The binder covers a surface of an ArsR family transcriptional regulator made of two helices and a neighbouring pair of strands joined by a loop. Nonpolar side chains lie exposed here, beside several positively charged ones.

Target sequence: MTDSIVVEMRRDPPHAMEDSLRILSAISDPVRWSVLRRLSLKDECVCDLQEALDVAPNLLSYHLKVLRDANLVTATRRGRWMDYALAPGVYDTLIAALPVNSADESDSACSSEQVVNSPQGGVSR

Starting design, a 65-residue minibinder: GVIAEVKARLAAEAEKIENEEDLRAFKNFRFYLALEYSDEIESLEDYEEVFSFARRLIEEKRRQL

Backbone model:
Amino acid sequence: MTDSIVVEMRRDPPHAMEDSLRILSAISDPVRWSVLRRLSLKDECVCDLQEALDVAPNLLSYHLKVLRDANLVTATRRGRWMDYALAPGVYDTLIAALPVNSADESDSACSSEQVVNSPQGGVSR
Amino acid sequence: GVIAEVKARLAAEAEKIENEEDLRAFKNFRFYLALEYSDEIESLEDYEEVFSFARRLIEEKRRQL
């Protein structure tokens, strides 16, 4: 059953696939998986993460960079401490990286487009 | 380069350690610098070099406390 509506069929930009693979690879590691699970419960100081996961500090820093570069976590300085949290929209980021067509985006389009922040571009980078 | 700059900043911050609370804050500072320079530090070897240097500073300060 094909619609005859002409849709601008654009292939993904070359880097879009690479970005999706980078994002999905970012969660495909036991340490990074565990970081995301802990942060889903609450924000955590990096030293608490390190102790809870029992991972060498250099390795944890590497894993946190991978997660941050994939836009899955954010870091915030709190005085002398460094806190990590799930990135805003982390699950939307993960869903968008899946190798599926835009069916799930239709459900997202039914959600409010209103952003609590001032001008709509205020949270985009 | 960048690794030497990071090591210099670690050494300078370690000079401020006077007690156990400062030592704990220094342990967080390691992660802060790794984040601050994360666009320039990408290899596991660079992370190991930075954190090995920081570990030596921590061990030296722990002996003084």

The binder's second helix reaches from Val46 and Pro57 on the target's helices to Arg77, Arg80, Trp81 and Met82 in its strands and loop. The binder's third helix lies along target Asn58, Ser61, Tyr62 and Lys65. Each variant is made from the running best, initially the starting design, and all mutations are in the binder. Structures and binding effects are computed rather than measured, so they may be mistaken.

## Variant 1

The pair p.Arg30Lys + p.Leu44Ile scores far below the starting design and is dropped. Lys30, in the second helix, keeps arginine's charge and its contact with target Pro57. Ile44, in the third, meets target Tyr62 as leucine does. These unchanged contacts do not explain the loss.

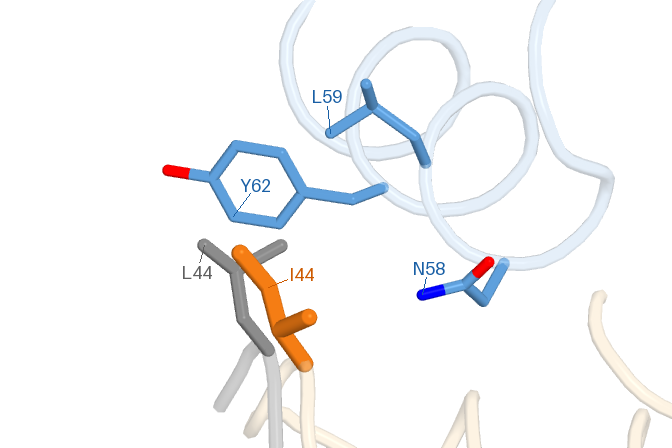
The p.Leu44Ile site, with the old side chain in gray, the new one in orange and target Asn58, Leu59 and Tyr62 in blue. Each close-up shows one of several predicted models, with close polar atoms joined by dashes; the text goes by what most predictions agree on, which may be fewer bonds.

## Variant 2

With p.Glu42Ala + p.Tyr47Arg, the design is predicted to bind much worse. In the running best, the binder's loop residue Glu42 touches target Lys65, and its Tyr47 rests on target Ser61, Tyr62 and Lys65. The variant cannot be placed reliably. Removing a negative charge and adding a positive one near a lysine may be unfavorable, but neither mutation is isolated.

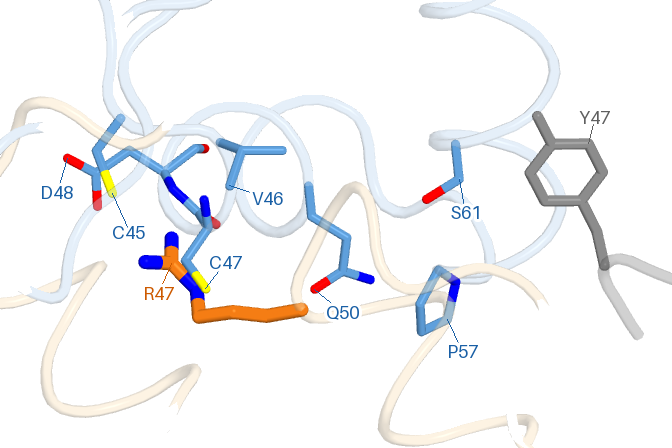
The p.Tyr47Arg mutation, overlaid on the earlier pose, with target Val46, Cys47, Pro57 and Ser61.

## Variant 3

Combining p.Tyr47Phe + p.Phe51Leu gives a design that scores far below the running best. Position 47 loses only a hydroxyl, while position 51, a turn along the third helix, loses the ring that covers target Pro57, Asn58 and Ser61. Either loss could matter, and there is no dependable model of the complex to separate them.

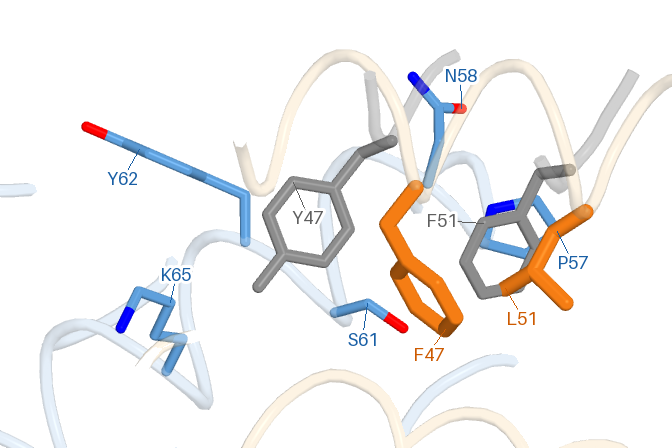
The p.Tyr47Phe + p.Phe51Leu pair, overlaid on the earlier pose, with target Pro57, Asn58, Ser61, Tyr62 and Lys65.

## Variant 4

On its own, p.Tyr47His is predicted to bind much worse, and the starting design stays. Histidine offers a smaller, more polar ring where tyrosine lies against target Ser61, Tyr62 and Lys65. Its contacts are uncertain, but this version of the binder seems to depend on the tyrosine.

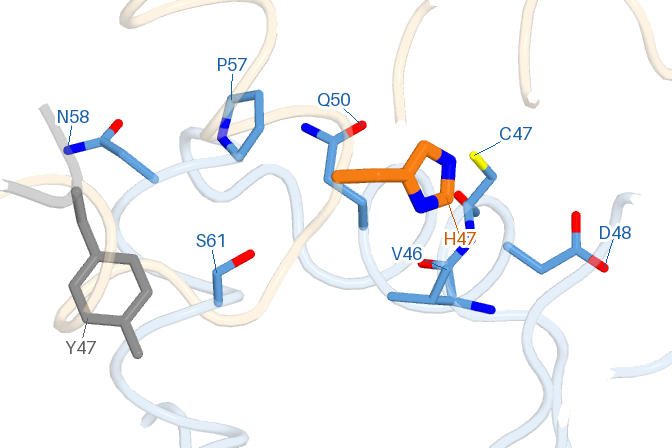
The p.Tyr47His mutation, overlaid on the earlier pose, with target Cys47, Pro57, Asn58 and Ser61.

## Variant 5

The variant p.Arg24Glu + p.Lys27Arg scores about level with the running best and is not kept. In the second helix, Glu24 touches target Trp81 as arginine does, suggesting that this contact needs no particular charge. Lys27 only grazes target Cys47, and Arg27 has no lasting partner. A hydrogen bond from binder Glu48 to target Asn58 disappears without evident cost.

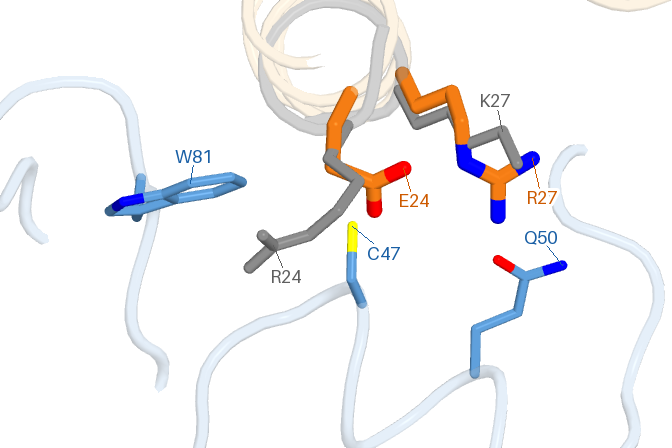
The p.Arg24Glu + p.Lys27Arg pair with target Cys47, Gln50 and Trp81.

## Variant 6

Predicted binding is much worse with p.Ala25Val + p.Tyr32Gln. In the running best, binder Ala25 sits against target Arg80, while binder Tyr32 hydrogen-bonds to target Arg77 and lies over it and Met82. The variant's position is unresolved. Added bulk at 25, reduced nonpolar surface at 32, or both could be responsible.

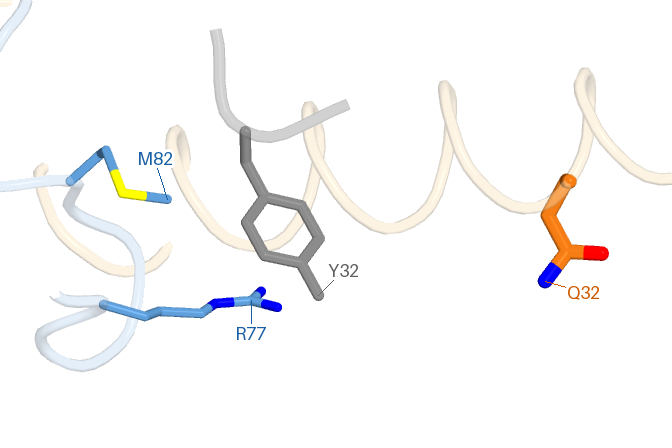
The p.Tyr32Gln mutation, overlaid on the earlier pose, with target Arg77 and Met82.

## Variant 7

The single mutation p.Leu44Pro scores above the starting design and becomes the running best. Proline keeps leucine's contact with target Tyr62, while binder Glu48 loses its hydrogen bond to target Asn58. Proline usually disrupts the middle of a helix but is comfortable near the beginning, as here in the third helix. Its rigid ring may steady the backbone, though the contacts alone do not account for the gain.

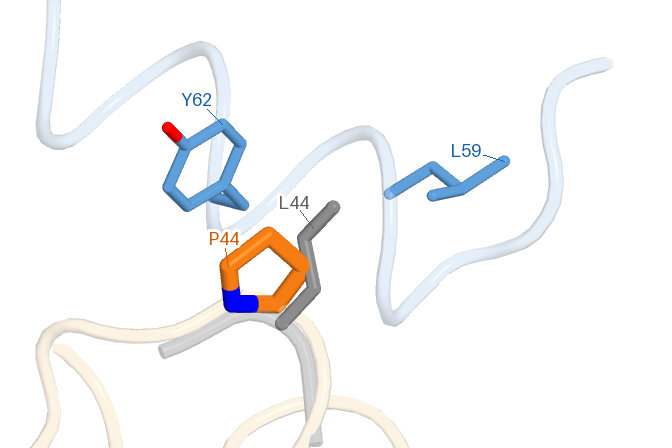
The p.Leu44Pro site with target Leu59 and Tyr62.

## Variant 8

Adding p.Ala25Leu yields a design that scores far below the new running best. Alanine's methyl group nestles against target Arg80 and Trp81, whereas the leucine variant finds no convincing placement. Since this is the only mutation, a bulky, branched side chain probably fits poorly against this part of the target.

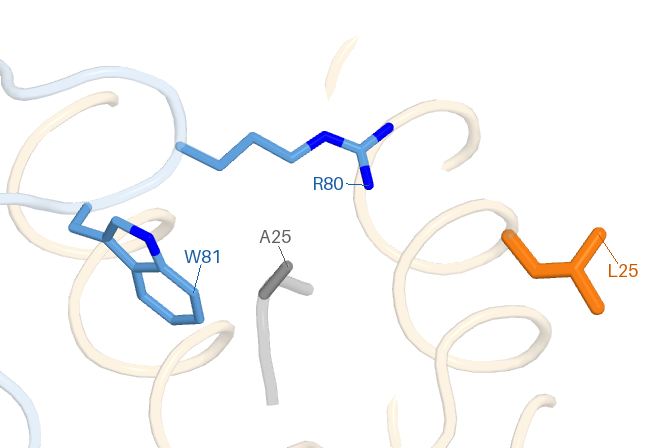
The p.Ala25Leu mutation, overlaid on the earlier pose, with target Arg80 and Trp81.

## Variant 9

The combination p.Leu35Arg + p.Tyr47Glu is predicted to bind much worse. Leu35, in the second helix, leans on target Arg68 and Met82, so arginine there could bring like charges together. Glutamate at 47 removes the ring beside target Tyr62. Both explanations are tentative because the variant's contacts cannot be assigned.

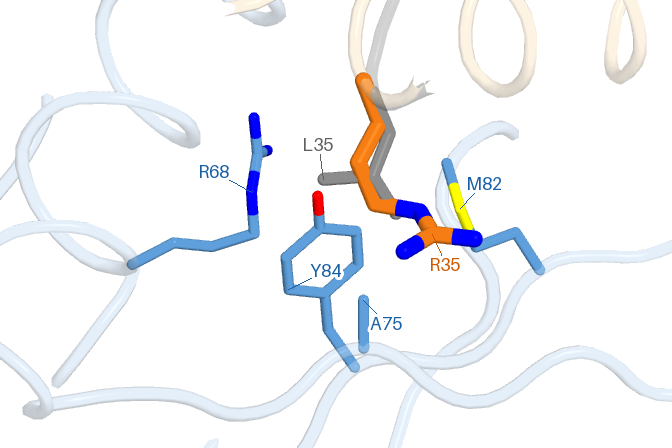
The p.Leu35Arg site with target Arg68, Ala75, Met82 and Tyr84.

## Variant 10

With p.Tyr32Asp + p.Tyr47Met, the design scores far below the running best. Two aromatic rings go at once, one facing target Arg77 and Met82 and the other facing target Ser61, Tyr62 and Lys65. No trustworthy complex emerges. Aspartate might attract Arg77, but any such benefit apparently fails to offset the combined loss of packing.

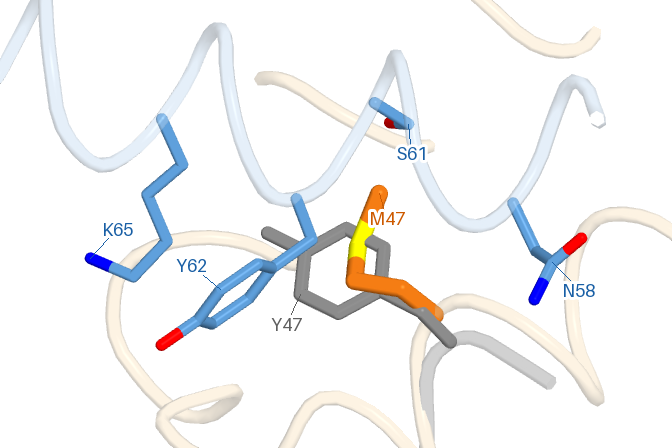
The p.Tyr47Met mutation, overlaid on the earlier pose, with target Asn58, Ser61, Tyr62 and Lys65.

## Variant 11

The pair p.Tyr32Ile + p.Leu35Asn is predicted to bind better, and both join Pro44 in the running best. Ile32 gives up tyrosine's hydrogen bond to target Arg77 but still lies against Arg77 and Met82, and also reaches target Trp81. Asn35 retains leucine's contacts with target Arg68 and Met82 and adds a hydrogen bond to Arg68, as does binder Ser38. Nonpolar packing at 32 and an amide that can accept arginine's hydrogen bond plausibly suit this patch, although their separate contributions are unknown.

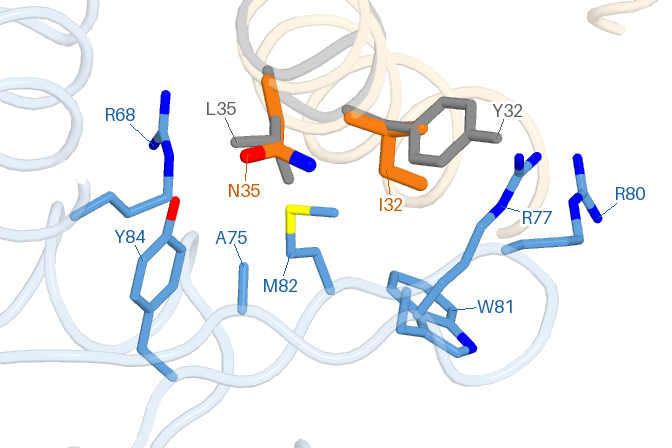
The p.Tyr32Ile + p.Leu35Asn pair with target Arg68, Arg77, Trp81 and Met82.

## Variant 12

Introducing p.Arg24Lys + p.Phe31Gln makes predicted binding much worse. The swap at 24, beside target Trp81, is conservative. Binder Phe31, however, spreads across target Val46, Cys47, Gln50, Pro57, Leu60 and Ser61, bridging both helices. Replacing that ring with a polar amide is the likelier cause, but the mutations come together and the binding geometry is uncertain.

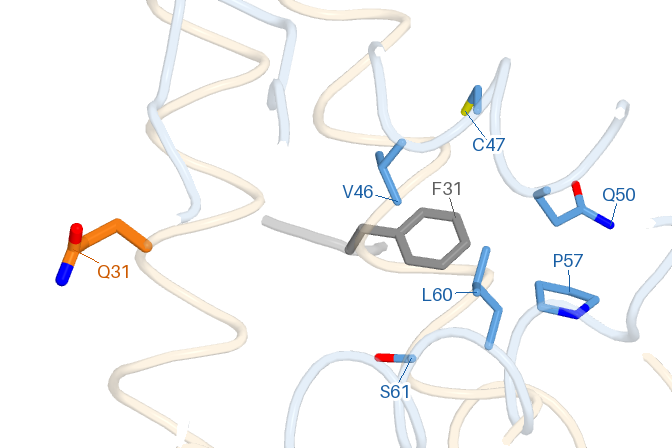
The p.Phe31Gln mutation, overlaid on the earlier pose, with target Val46, Pro57, Leu60 and Ser61.

## Variant 13

Tested alone, p.Phe31His scores far below the running best. The model no longer settles on a reliable arrangement, and this time position 31 is isolated. An aromatic ring is evidently not sufficient: the patch around target Val46, Pro57 and Leu60 appears to prefer phenylalanine's larger, nonpolar face.

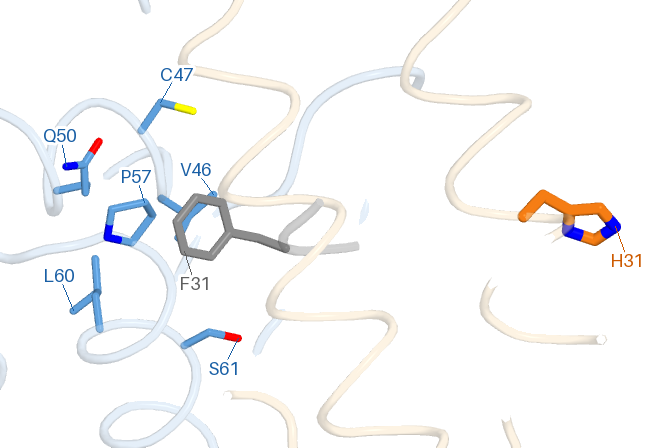
The p.Phe31His mutation, overlaid on the earlier pose, with target Val46, Pro57, Leu60 and Ser61.

## Variant 14

The p.Ala25Arg variant is predicted to bind worse and is set aside. Arginine keeps alanine's contacts with target Arg80 and Trp81 but puts a positive charge close to Arg80. That target residue loses its salt bridge with binder Asp22 and forms one with binder Glu13. Repulsion may explain the decline, while arginine's flexibility may let it fit where leucine struggles.

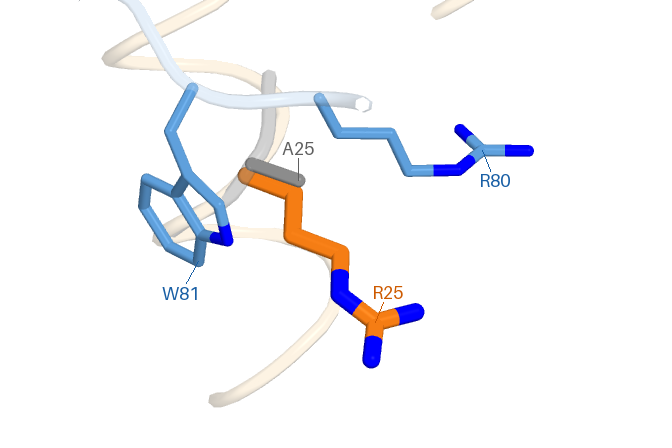
The p.Ala25Arg site with target Arg80 and Trp81.

## Variant 15

A design carrying p.Ala34Val + p.Tyr47Leu scores far below the running best. Ala34, in the second helix, only brushes target Ser61 and Arg68, and valine could crowd that space. Leucine at 47 lacks a flat ring to set against target Ser61, Tyr62 and Lys65. Without a well-defined complex, the cause remains open.

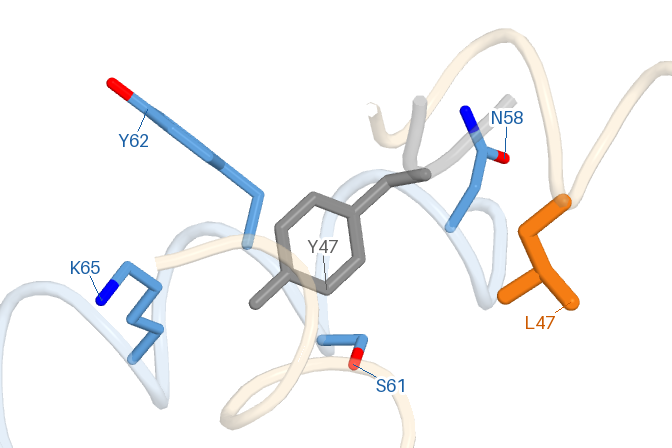
The p.Tyr47Leu mutation, overlaid on the earlier pose, with target Asn58, Ser61, Tyr62 and Lys65.

## Variant 16

With p.Val2Ala + p.Tyr47His, the design scores above the running best and replaces it. Position 2, in the first helix, has no persistent target contact before or after. His47 keeps tyrosine's packing and adds a hydrogen bond to target Ser61. Binder Ser38 gains a hydrogen bond to target Lys65, and binder Phe31 trades target Cys47 and Gln50 for Leu64.

The same histidine scores far below the starting design in variant 4, so its effect seems to depend on context. Binder Pro44, Ile32, Asn35 or Ala2 could make the difference, and these variants do not show which.

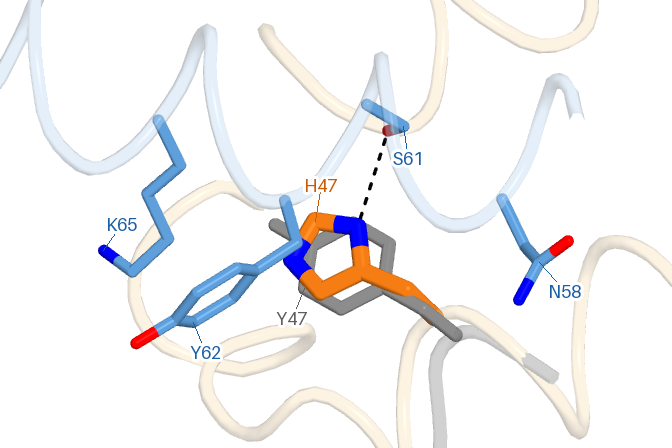
The p.Tyr47His site with target Asn58, Ser61, Tyr62 and Lys65.

## What the target wants from a binder

The overall best is variant 16, which carries p.Val2Ala + p.Tyr32Ile + p.Leu35Asn + p.Leu44Pro + p.Tyr47His. It is predicted to bind far better than the starting design, with a confidently modelled interface.

Final sequence: GAIAEVKARLAAEAEKIENEEDLRAFKNFRFILANEYSDEIESPEDHEEVFSFARRLIEEKRRQL

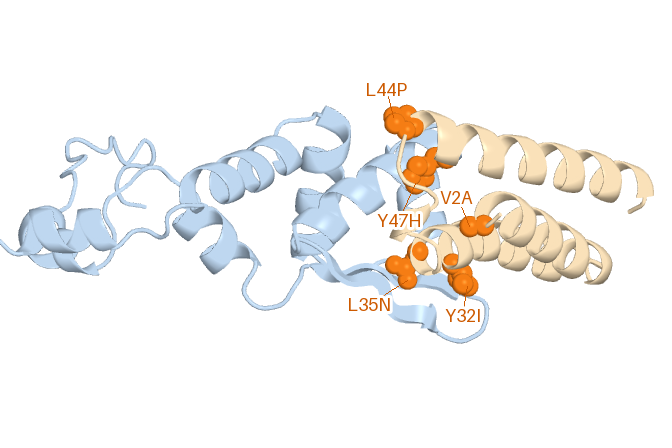
The whole final complex, with the target in pale blue, the binder in pale orange and side chains that differ from the start as orange spheres.

The predictions favor a nonpolar anchor with hydrogen bonds nearby. On the binder's second helix, that means phenylalanine at 31 against target Val46, Pro57, Leu60 and Leu64. They also favor nonpolar isoleucine at 32, over target Arg77 and Met82, together with asparagine at 35 to bond with target Arg68. Facing target Arg80, the best design keeps a small alanine at 25 and an acidic Asp22, while its Ser38 bonds with target Lys65 and Arg68. Neither Asp22 nor Ser38 is tested by mutation.

On the third helix, the predictions favor proline at 44 beside target Tyr62, and a ring capable of hydrogen bonding at 47: tyrosine in the starting design, histidine in the final combination. Binder Phe51 stays over target Pro57, Asn58 and Ser61.

The predictions argue against polar replacements at 31 and bulky or positive residues at 25. Variants with glutamine or aspartate at 32, arginine at 35, leucine at 51 or a nonaromatic residue at 47 also fare badly, as does the Lys30 and Ile44 pair. Those choices are best avoided too, although the evidence against each comes only from double mutations.